# Editing a helical minibinder against ribose-5-phosphate isomerase

The target, a bacterial ribose-5-phosphate isomerase: MIYIGADHRGWELKAAISQFLKGREYEFHDVGAFKYDRDDDFVDFAVGVAQEVAKNPDKHMGIVICGSGAGVEIAANKVRGVRCGLGFETDQVSTARKDDNINVLALAADNVTEEEALKLVEKFLETEFVETDKYLRRIEKITRYEGQVFEKHQGR

The starting binder, 85 residues long: SLEAMERATKLIFEAFDVLKYGGGSLEAIAELEKILKKLKEEVKKMEEKAARGEASEEEKNALSAYEVDVEYLQTKLNEMKAAAQ

Co-folded model of the target and the binder:
């Protein structure tokens, strides 16, 4: 299942991506924004996408868009089980998907054209995570850090 | 911290701008080399914080993507240097 969200800066790009997903017969849910509102907050949409992805982080995938992308990436990465990476170039996205099992793609609307964004999304969705000793060790390392911090917060 | 992630992300954007607009020049190679050195220092600091159990959740979740970006950028830098030979 694919979840997509954007603030006002990512509004038009989200519409283009949604049309692309429909044309490819992908199932997806739009978590907002549902109307253009220049005063909206990207944090709401980034966290909304990330929370849905976290329900099944191995099978759910997310796409989040704002103007700069940095804030969206940071906000999504606050959610346990989410690994969000910024998309800059198709080979970079393929590597992040394959090597590090990113499950949320962040797009900076100020930095990518519609055409570039569609290529990044396509690469993100088509590339599968590859389990190897190297990649498995990376994921285990991240999971251990998540477990350590979670246990400290829960107390003893 | 948020500041560390913002610094890393800014360096990543700058590096990809050099790749996109630098044209493979000697100036672009030098600039990318400088940016990548700074980025590696920031990522190493985050890795050390994570190893001590001091990294924030967002830092830990982002670390592997930052490491991919460092490796990707290093590969591109090496390709630019080889082409300039």
């Amino acid at each position: 299942m694919i979840y997509i969200g954007a603030d006002h800066r990512g509004w038009e790009l989200k519409a283009a991506i949604s049309q692309f997903l429909k044309g490819r017969e992908y199932e997806f849910h739009d978590v907002g924004a549902f109307k253009y509102d220049r005063d909206d907050d990207f944090v709401d949409f980034a966290v909304g996408v990330a929370q849905e992805v976290a329900k099944n982080p191995d099978k759910h995938m997310g796409i989040v868009i704002c103007g700069s992308g940095a804030g969206v990436e940071i906000a999504a990465n606050k959610v346990r089980g989410v690994r969000c990476g910024l998309g800059f170039e198709t080979d970079q996205v393929s590597t992040a998907r394959k090597d590090d099992n990113i499950n949320v793609l962040a797009l900076a609307a100020d930095n990518v054209t519609e055409e570039e964004a569609l290529k990044l999304v396509e690469k993100f969705l088509e590339t599968e995570f590859v389990e190897t000793d190297k990649y498995l060790r990376r994921i285990e390392k991240i999971t251990r850090y998540e477990g350590q911090v979670f246990e400290k917060h829960q107390g003893r | 911290s948020l500041e560390a992630m913002e610094r890393a992300t800014k360096l990543i954007f700058e590096a990809f701008d050099v790749l996109k607009y630098g044209g493979g020049s000697l100036e672009a190679i030098a600039e990318l080399e400088k940016i990548l050195k700074k980025l590696k220092e920031e990522v190493k600091k985050m890795e050390e914080k994570a190893a001590r159990g001091e990294a924030s959740e967002e830092e830990k979740n982002a670390l592997s993507a930052y490491e991919v970006d460092v490796e990707y950028l290093q590969t591109k830098l090496n390709e630019m240097k080889a082409a300039a030979q």

The binder met the site with its first and third helices. The first lay across the target's nonpolar Ala70, Ile74, Leu86 and Phe88 and reached its acidic Glu116. The third followed a more polar stretch that included the target's Asn77, Lys78, Gln92 and Asp100. Every structure and outcome here was computed, and none was measured.

## Mutant 1

Leucine 11 to isoleucine with phenylalanine 16 to arginine was a probable improvement in predicted binding, and both edits were kept. On the first helix, position 11 made no steady contact before or after. Phe16 had rested on the target's Phe88, Glu89 and Gln92. Arg16 stayed on Phe88, hydrogen-bonded to the Asn111 backbone and formed a salt bridge with Glu116. Arginine's long stem and charged tip plausibly suited this mixed surface, though the pose shifted and neither edit was tested alone.

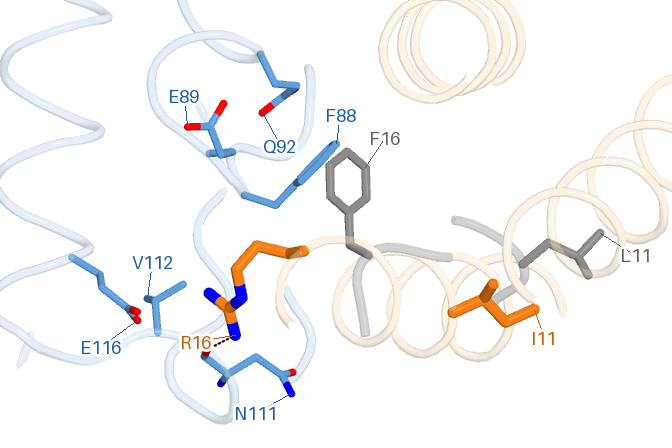
Phenylalanine 16 to arginine and leucine 11 to isoleucine, with old side chains gray, new ones orange, and target residues including Phe88, Asn111 and Glu116 blue. Each close-up shows one of several predicted models, with close polar atoms joined by dashes; the text counts only contacts that most of the models share.

## Mutant 2

Relative to the best design so far, leucine 2 to phenylalanine with tyrosine 72 to lysine seemed to strongly disfavor the modelled complex. No reliable pose emerged. Leu2, on the first helix, had touched the target's Ala70 and Ile74, while Tyr72, on the third, had lain against Phe88, Asp91 and Gln92 and hydrogen-bonded to Glu89. Either edit could have been responsible.

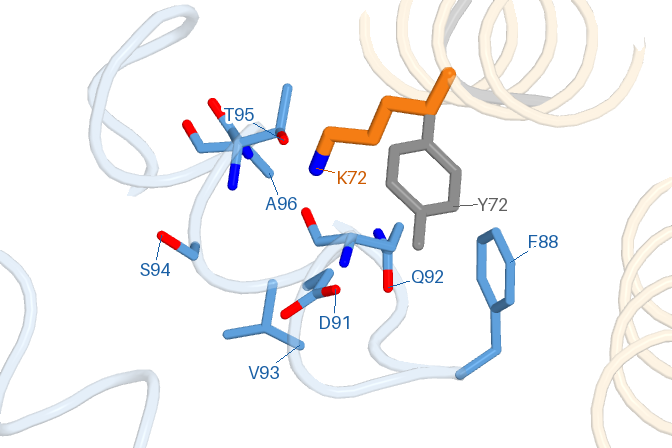
Tyrosine 72 to lysine, laid onto the earlier pose near target Phe88, Asp91 and Gln92.

## Mutant 3

Methionine 5 to tyrosine and isoleucine 12 to methionine, placed in the best design so far, shifted predicted binding favorably and were carried forward. Both first-helix positions narrowed their contacts: Tyr5 kept the target's Ile74 but not Glu73, and Met12 kept Phe88 but not Leu86. Elsewhere, binder Ser64 gained a hydrogen bond to Arg83, and binder Glu71 a salt bridge with Lys134. The benefit may have been indirect, and neither edit could be credited alone.

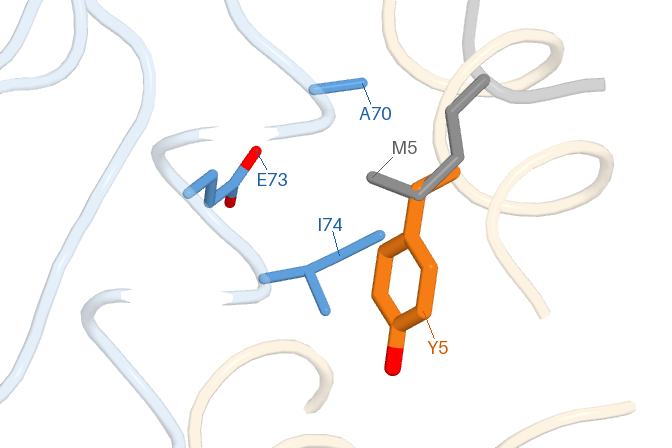
Methionine 5 to tyrosine beside target Ala70, Glu73 and Ile74.

## Mutant 4

When valine 68 to alanine was introduced, predicted binding weakened sharply. From the third helix, Val68 had nestled against the target's Thr95, Asp99 and Asp100. Alanine only grazed Asp100, and the pose shifted. Valine's branched side chain probably helped seat the helix.

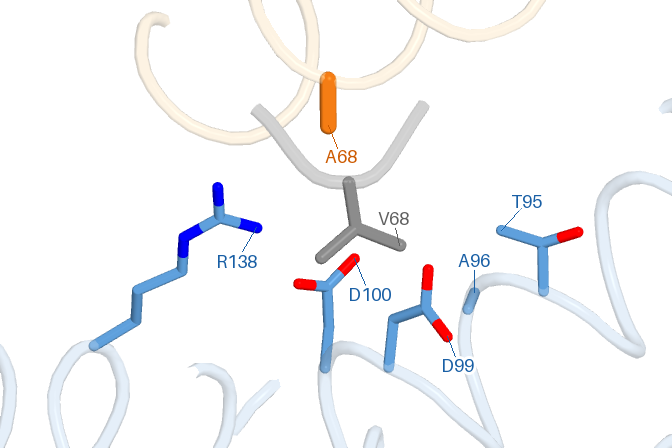
Valine 68 to alanine near target Thr95, Asp99 and Asp100.

## Mutant 5

The computed verdict on phenylalanine 13 to methionine was reduced binding. On the first helix, Phe13 had covered the target's Leu86, Phe88, Ala108, Asn111 and Val112. Methionine missed Ala108 and Val112, suggesting that a broad ring filled this largely nonpolar patch better than a slender chain.

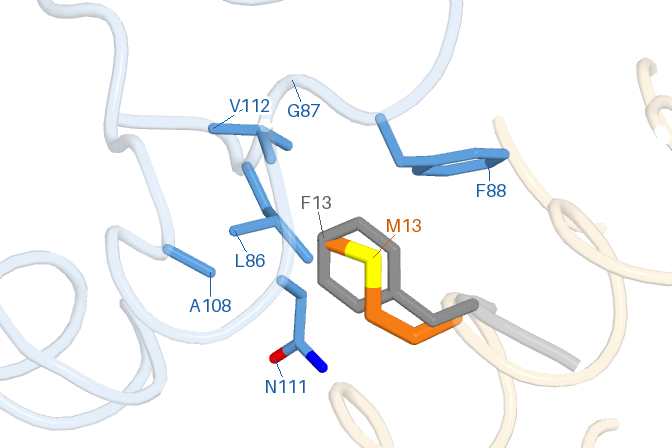
Phenylalanine 13 to methionine among target Leu86, Phe88, Ala108 and Val112.

## Mutant 6

With leucine 2 to asparagine, the design ended up a much weaker predicted binder. It could no longer be placed with confidence. Leucine had lain against the target's Ala70 and Ile74, and a polar amide was presumably a poor partner for those hydrocarbon side chains.

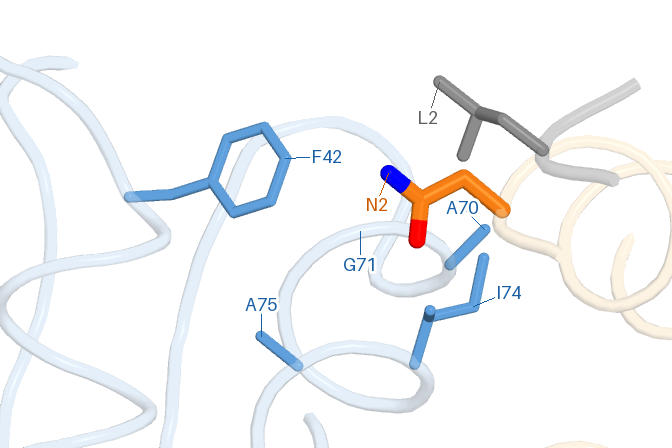
Leucine 2 to asparagine, overlaid on the earlier pose near target Ala70 and Ile74.

## Mutant 7

Phenylalanine 13 to methionine with glutamate 71 to proline was a probable severe impairment of modelled binding. The pose became uncertain. The methionine alone had cost less, which pointed to the proline. It removed the charge that had paired with the target's Lys134 and, lacking a backbone amide hydrogen, may have disrupted the third helix.

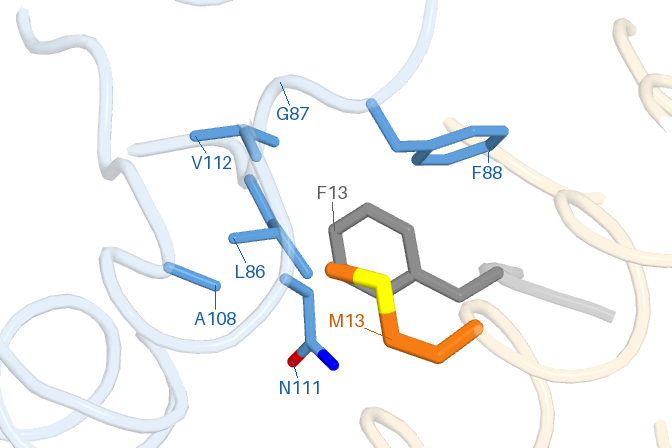
Phenylalanine 13 to methionine with target Leu86, Phe88 and Asn111.

## Mutant 8

Compared with the best design so far, threonine 9 to leucine with tyrosine 66 to arginine was predicted to strongly disfavor complex formation. Locally, both gained: Leu9 on the first helix added the target's Ala70 to Leu86, and Arg66 on the third formed a salt bridge with Glu73, which tyrosine had only brushed. Contacts with the target's Ile74, Asn77 and Val82 were lost elsewhere, but these did not clearly explain so large a drop.

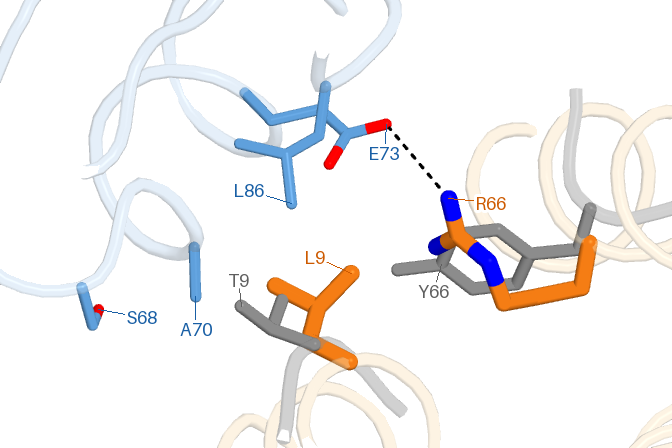
Threonine 9 to leucine and tyrosine 66 to arginine near target Ala70, Glu73 and Leu86.

## Mutant 9

Glutamate 58 to arginine shifted predicted binding unfavorably. Glu58, on the third helix, had formed a salt bridge with the target's Lys78. Arginine reached Val79 and hydrogen-bonded to the Lys78 backbone, but putting a positive charge beside that lysine likely outweighed these gains. Several hydrogen bonds from the same helix to the target also disappeared.

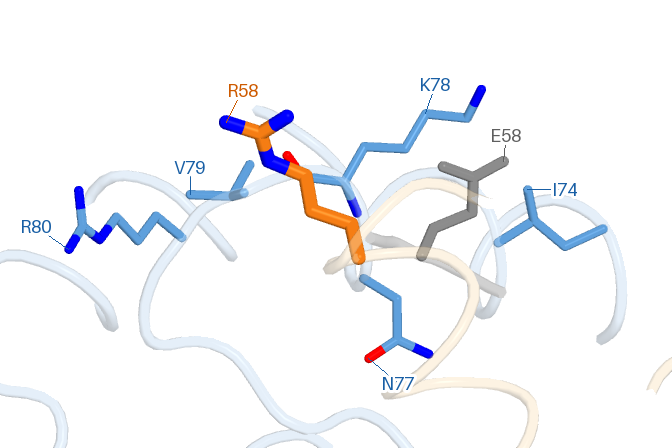
Glutamate 58 to arginine beside target Asn77, Lys78 and Val79.

## Mutant 10

Once lysine 60 to arginine and valine 68 to proline were introduced, binding was expected to weaken. Lys60, on the third helix, had leaned on the target's Ile142 and Glu146, whereas arginine just skimmed Val149. Pro68 kept Asp100 but lost Thr95 and Asp99. Poorer packing at either position, or helix strain from proline, could have contributed.

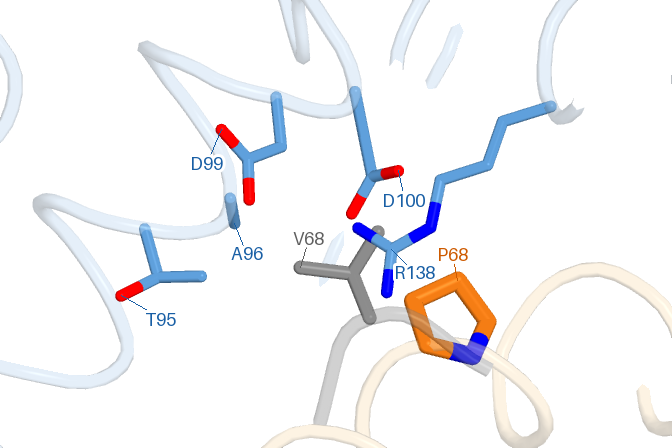
Valine 68 to proline near target Thr95, Asp99 and Asp100.

## Mutant 11

The verdict on glutamate 71 to phenylalanine with lysine 76 to leucine was greatly reduced predicted binding. No dependable pose was found. Glu71 had paired with the target's Lys134, and Lys76 had hardly reached Asp91. Greasy side chains may have suited this charged neighborhood poorly, though the effects of these third-helix edits could not be separated.

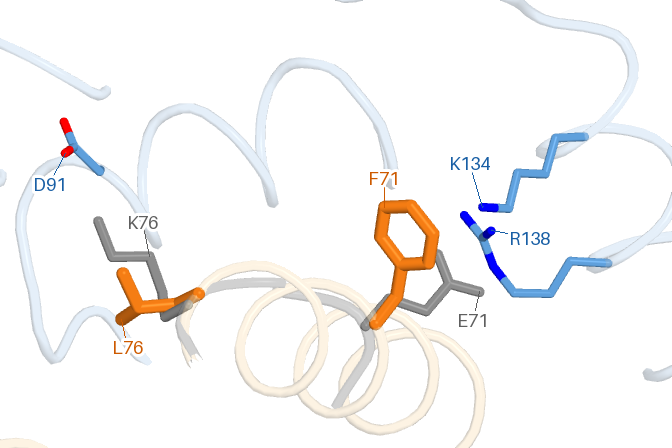
Glutamate 71 to phenylalanine and lysine 76 to leucine, laid onto the earlier pose near target Asp91, Lys134 and Arg138.

## Mutant 12

Changing phenylalanine 13 to glutamine and tyrosine 72 to threonine left a far weaker predicted binder. Its placement was unresolved. Each contacting helix lost a ring, one from the target's Leu86 and Phe88 patch and the other from beside Glu89 and Gln92. Smaller polar side chains probably could not replace that packing.

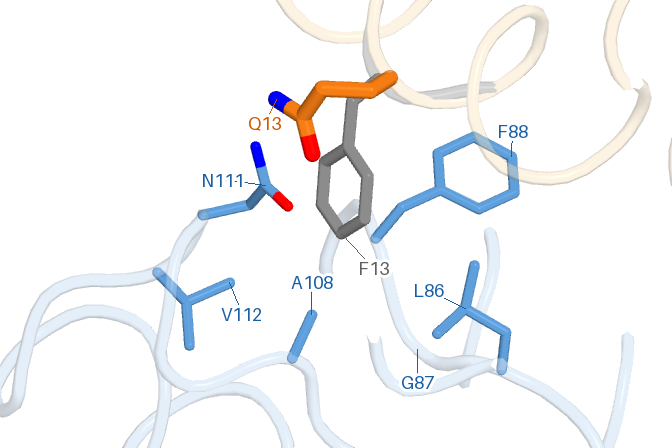
Phenylalanine 13 to glutamine, overlaid on the earlier pose among target Leu86, Phe88 and Ala108.

## Mutant 13

Alanine 62 to valine was a probable large improvement in predicted binding, and it was kept. On the third helix, alanine had scarcely met the target's Asn77. Valine pressed against Glu73, Ile74 and Asn77, apparently filling spare room. Binder Leu2 lost Ile74 and binder Asn61 lost its hydrogen bond to the Val82 backbone, as in mutants 4 and 8, so those contacts seemed dispensable here.

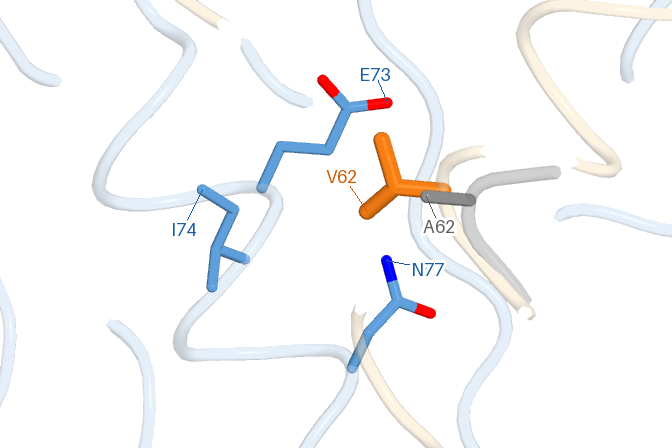
Alanine 62 to valine beside target Glu73, Ile74 and Asn77.

## Mutant 14

Against the best design so far, arginine 16 to asparagine with lysine 20 to aspartate seemed to heavily disfavor the modelled complex. No trustworthy pose remained. Both first-helix residues had formed salt bridges with the target's Glu116. Asparagine was shorter and neutral, and aspartate likely repelled that glutamate.

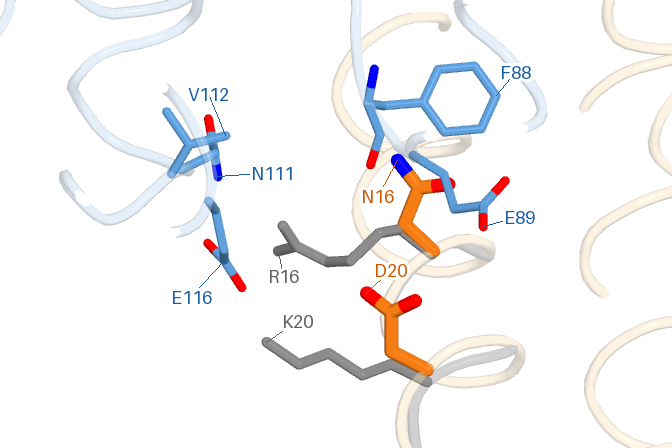
Arginine 16 to asparagine and lysine 20 to aspartate, laid onto the earlier pose near target Phe88, Asn111 and Glu116.

## Mutant 15

Lysine 20 to methionine, placed in the best design so far, shifted predicted binding very unfavorably. The salt bridge with the target's Glu116 vanished, and methionine found no lasting contact. Because the two side chains were similar in size, the charge was probably what mattered, even with binder Arg16 still present.

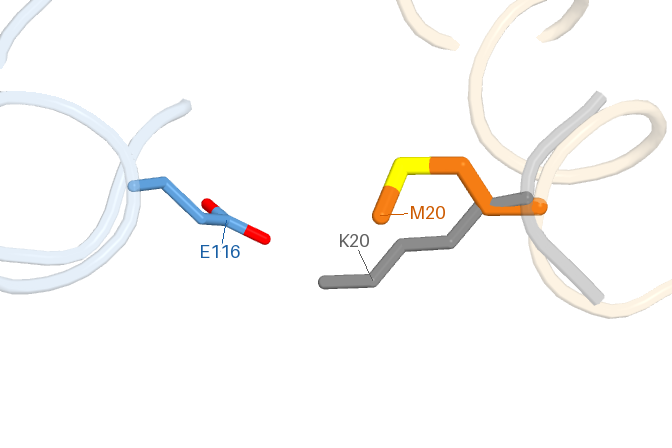
Lysine 20 to methionine with target Glu116.

## Mutant 16

When phenylalanine 13 to leucine and glutamate 58 to glutamine were introduced, computed binding weakened greatly. Leu13 retained only the target's Phe88 and Asn111. Gln58 gained a hydrogen bond to the Ile74 backbone but lost the salt bridge with Lys78. These losses echoed mutants 5 and 9, although each edit's share was unknown.

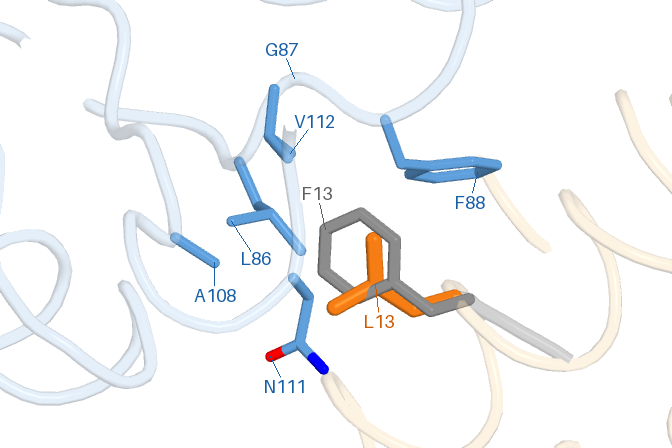
Phenylalanine 13 to leucine among target Leu86, Phe88, Asn111 and Val112.

## The best design and what the target wanted

Mutant 13 was the best overall: SLEAYERATKIMFEARDVLKYGGGSLEAIAELEKILKKLKEEVKKMEEKAARGEASEEEKNVLSAYEVDVEYLQTKLNEMKAAAQ

It carried Tyr5, Ile11, Met12, Arg16 and Val62. It was predicted to bind far better than the start, with a confidently modelled interface.

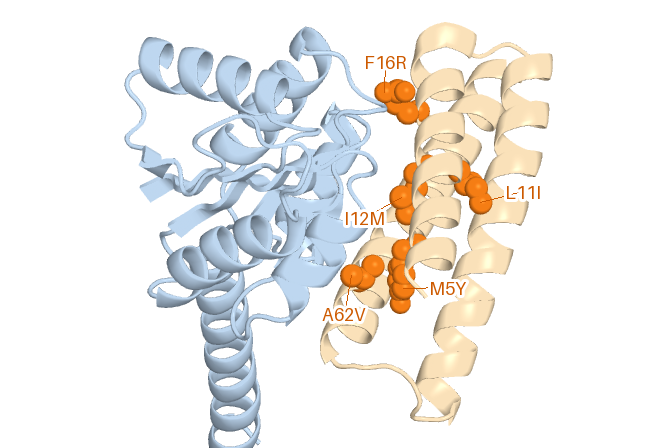
The final complex, with the target pale blue, the binder pale orange and side chains that differ from the start as orange spheres.

On the binder's first helix, the predictions favored leucine at 2 near the target's Ala70, phenylalanine at 13 on the Leu86 and Phe88 patch, and long, positive side chains at 16 and 20 facing Glu116. The evidence was more direct for Lys20 than for Arg16, and Tyr5 and Met12 were supported only as a pair.

On the third helix, they favored an acid at 58 beside the target's Lys78, and compact, branched valines at 62 against Ile74 and at 68 against Asp100. Binder Tyr72 also appeared worth keeping, though it was never edited alone.

The predictions argued against shrinking these packing residues, making position 2 polar, neutralizing or reversing the charges at 20 and 58, and probably putting proline in the third helix.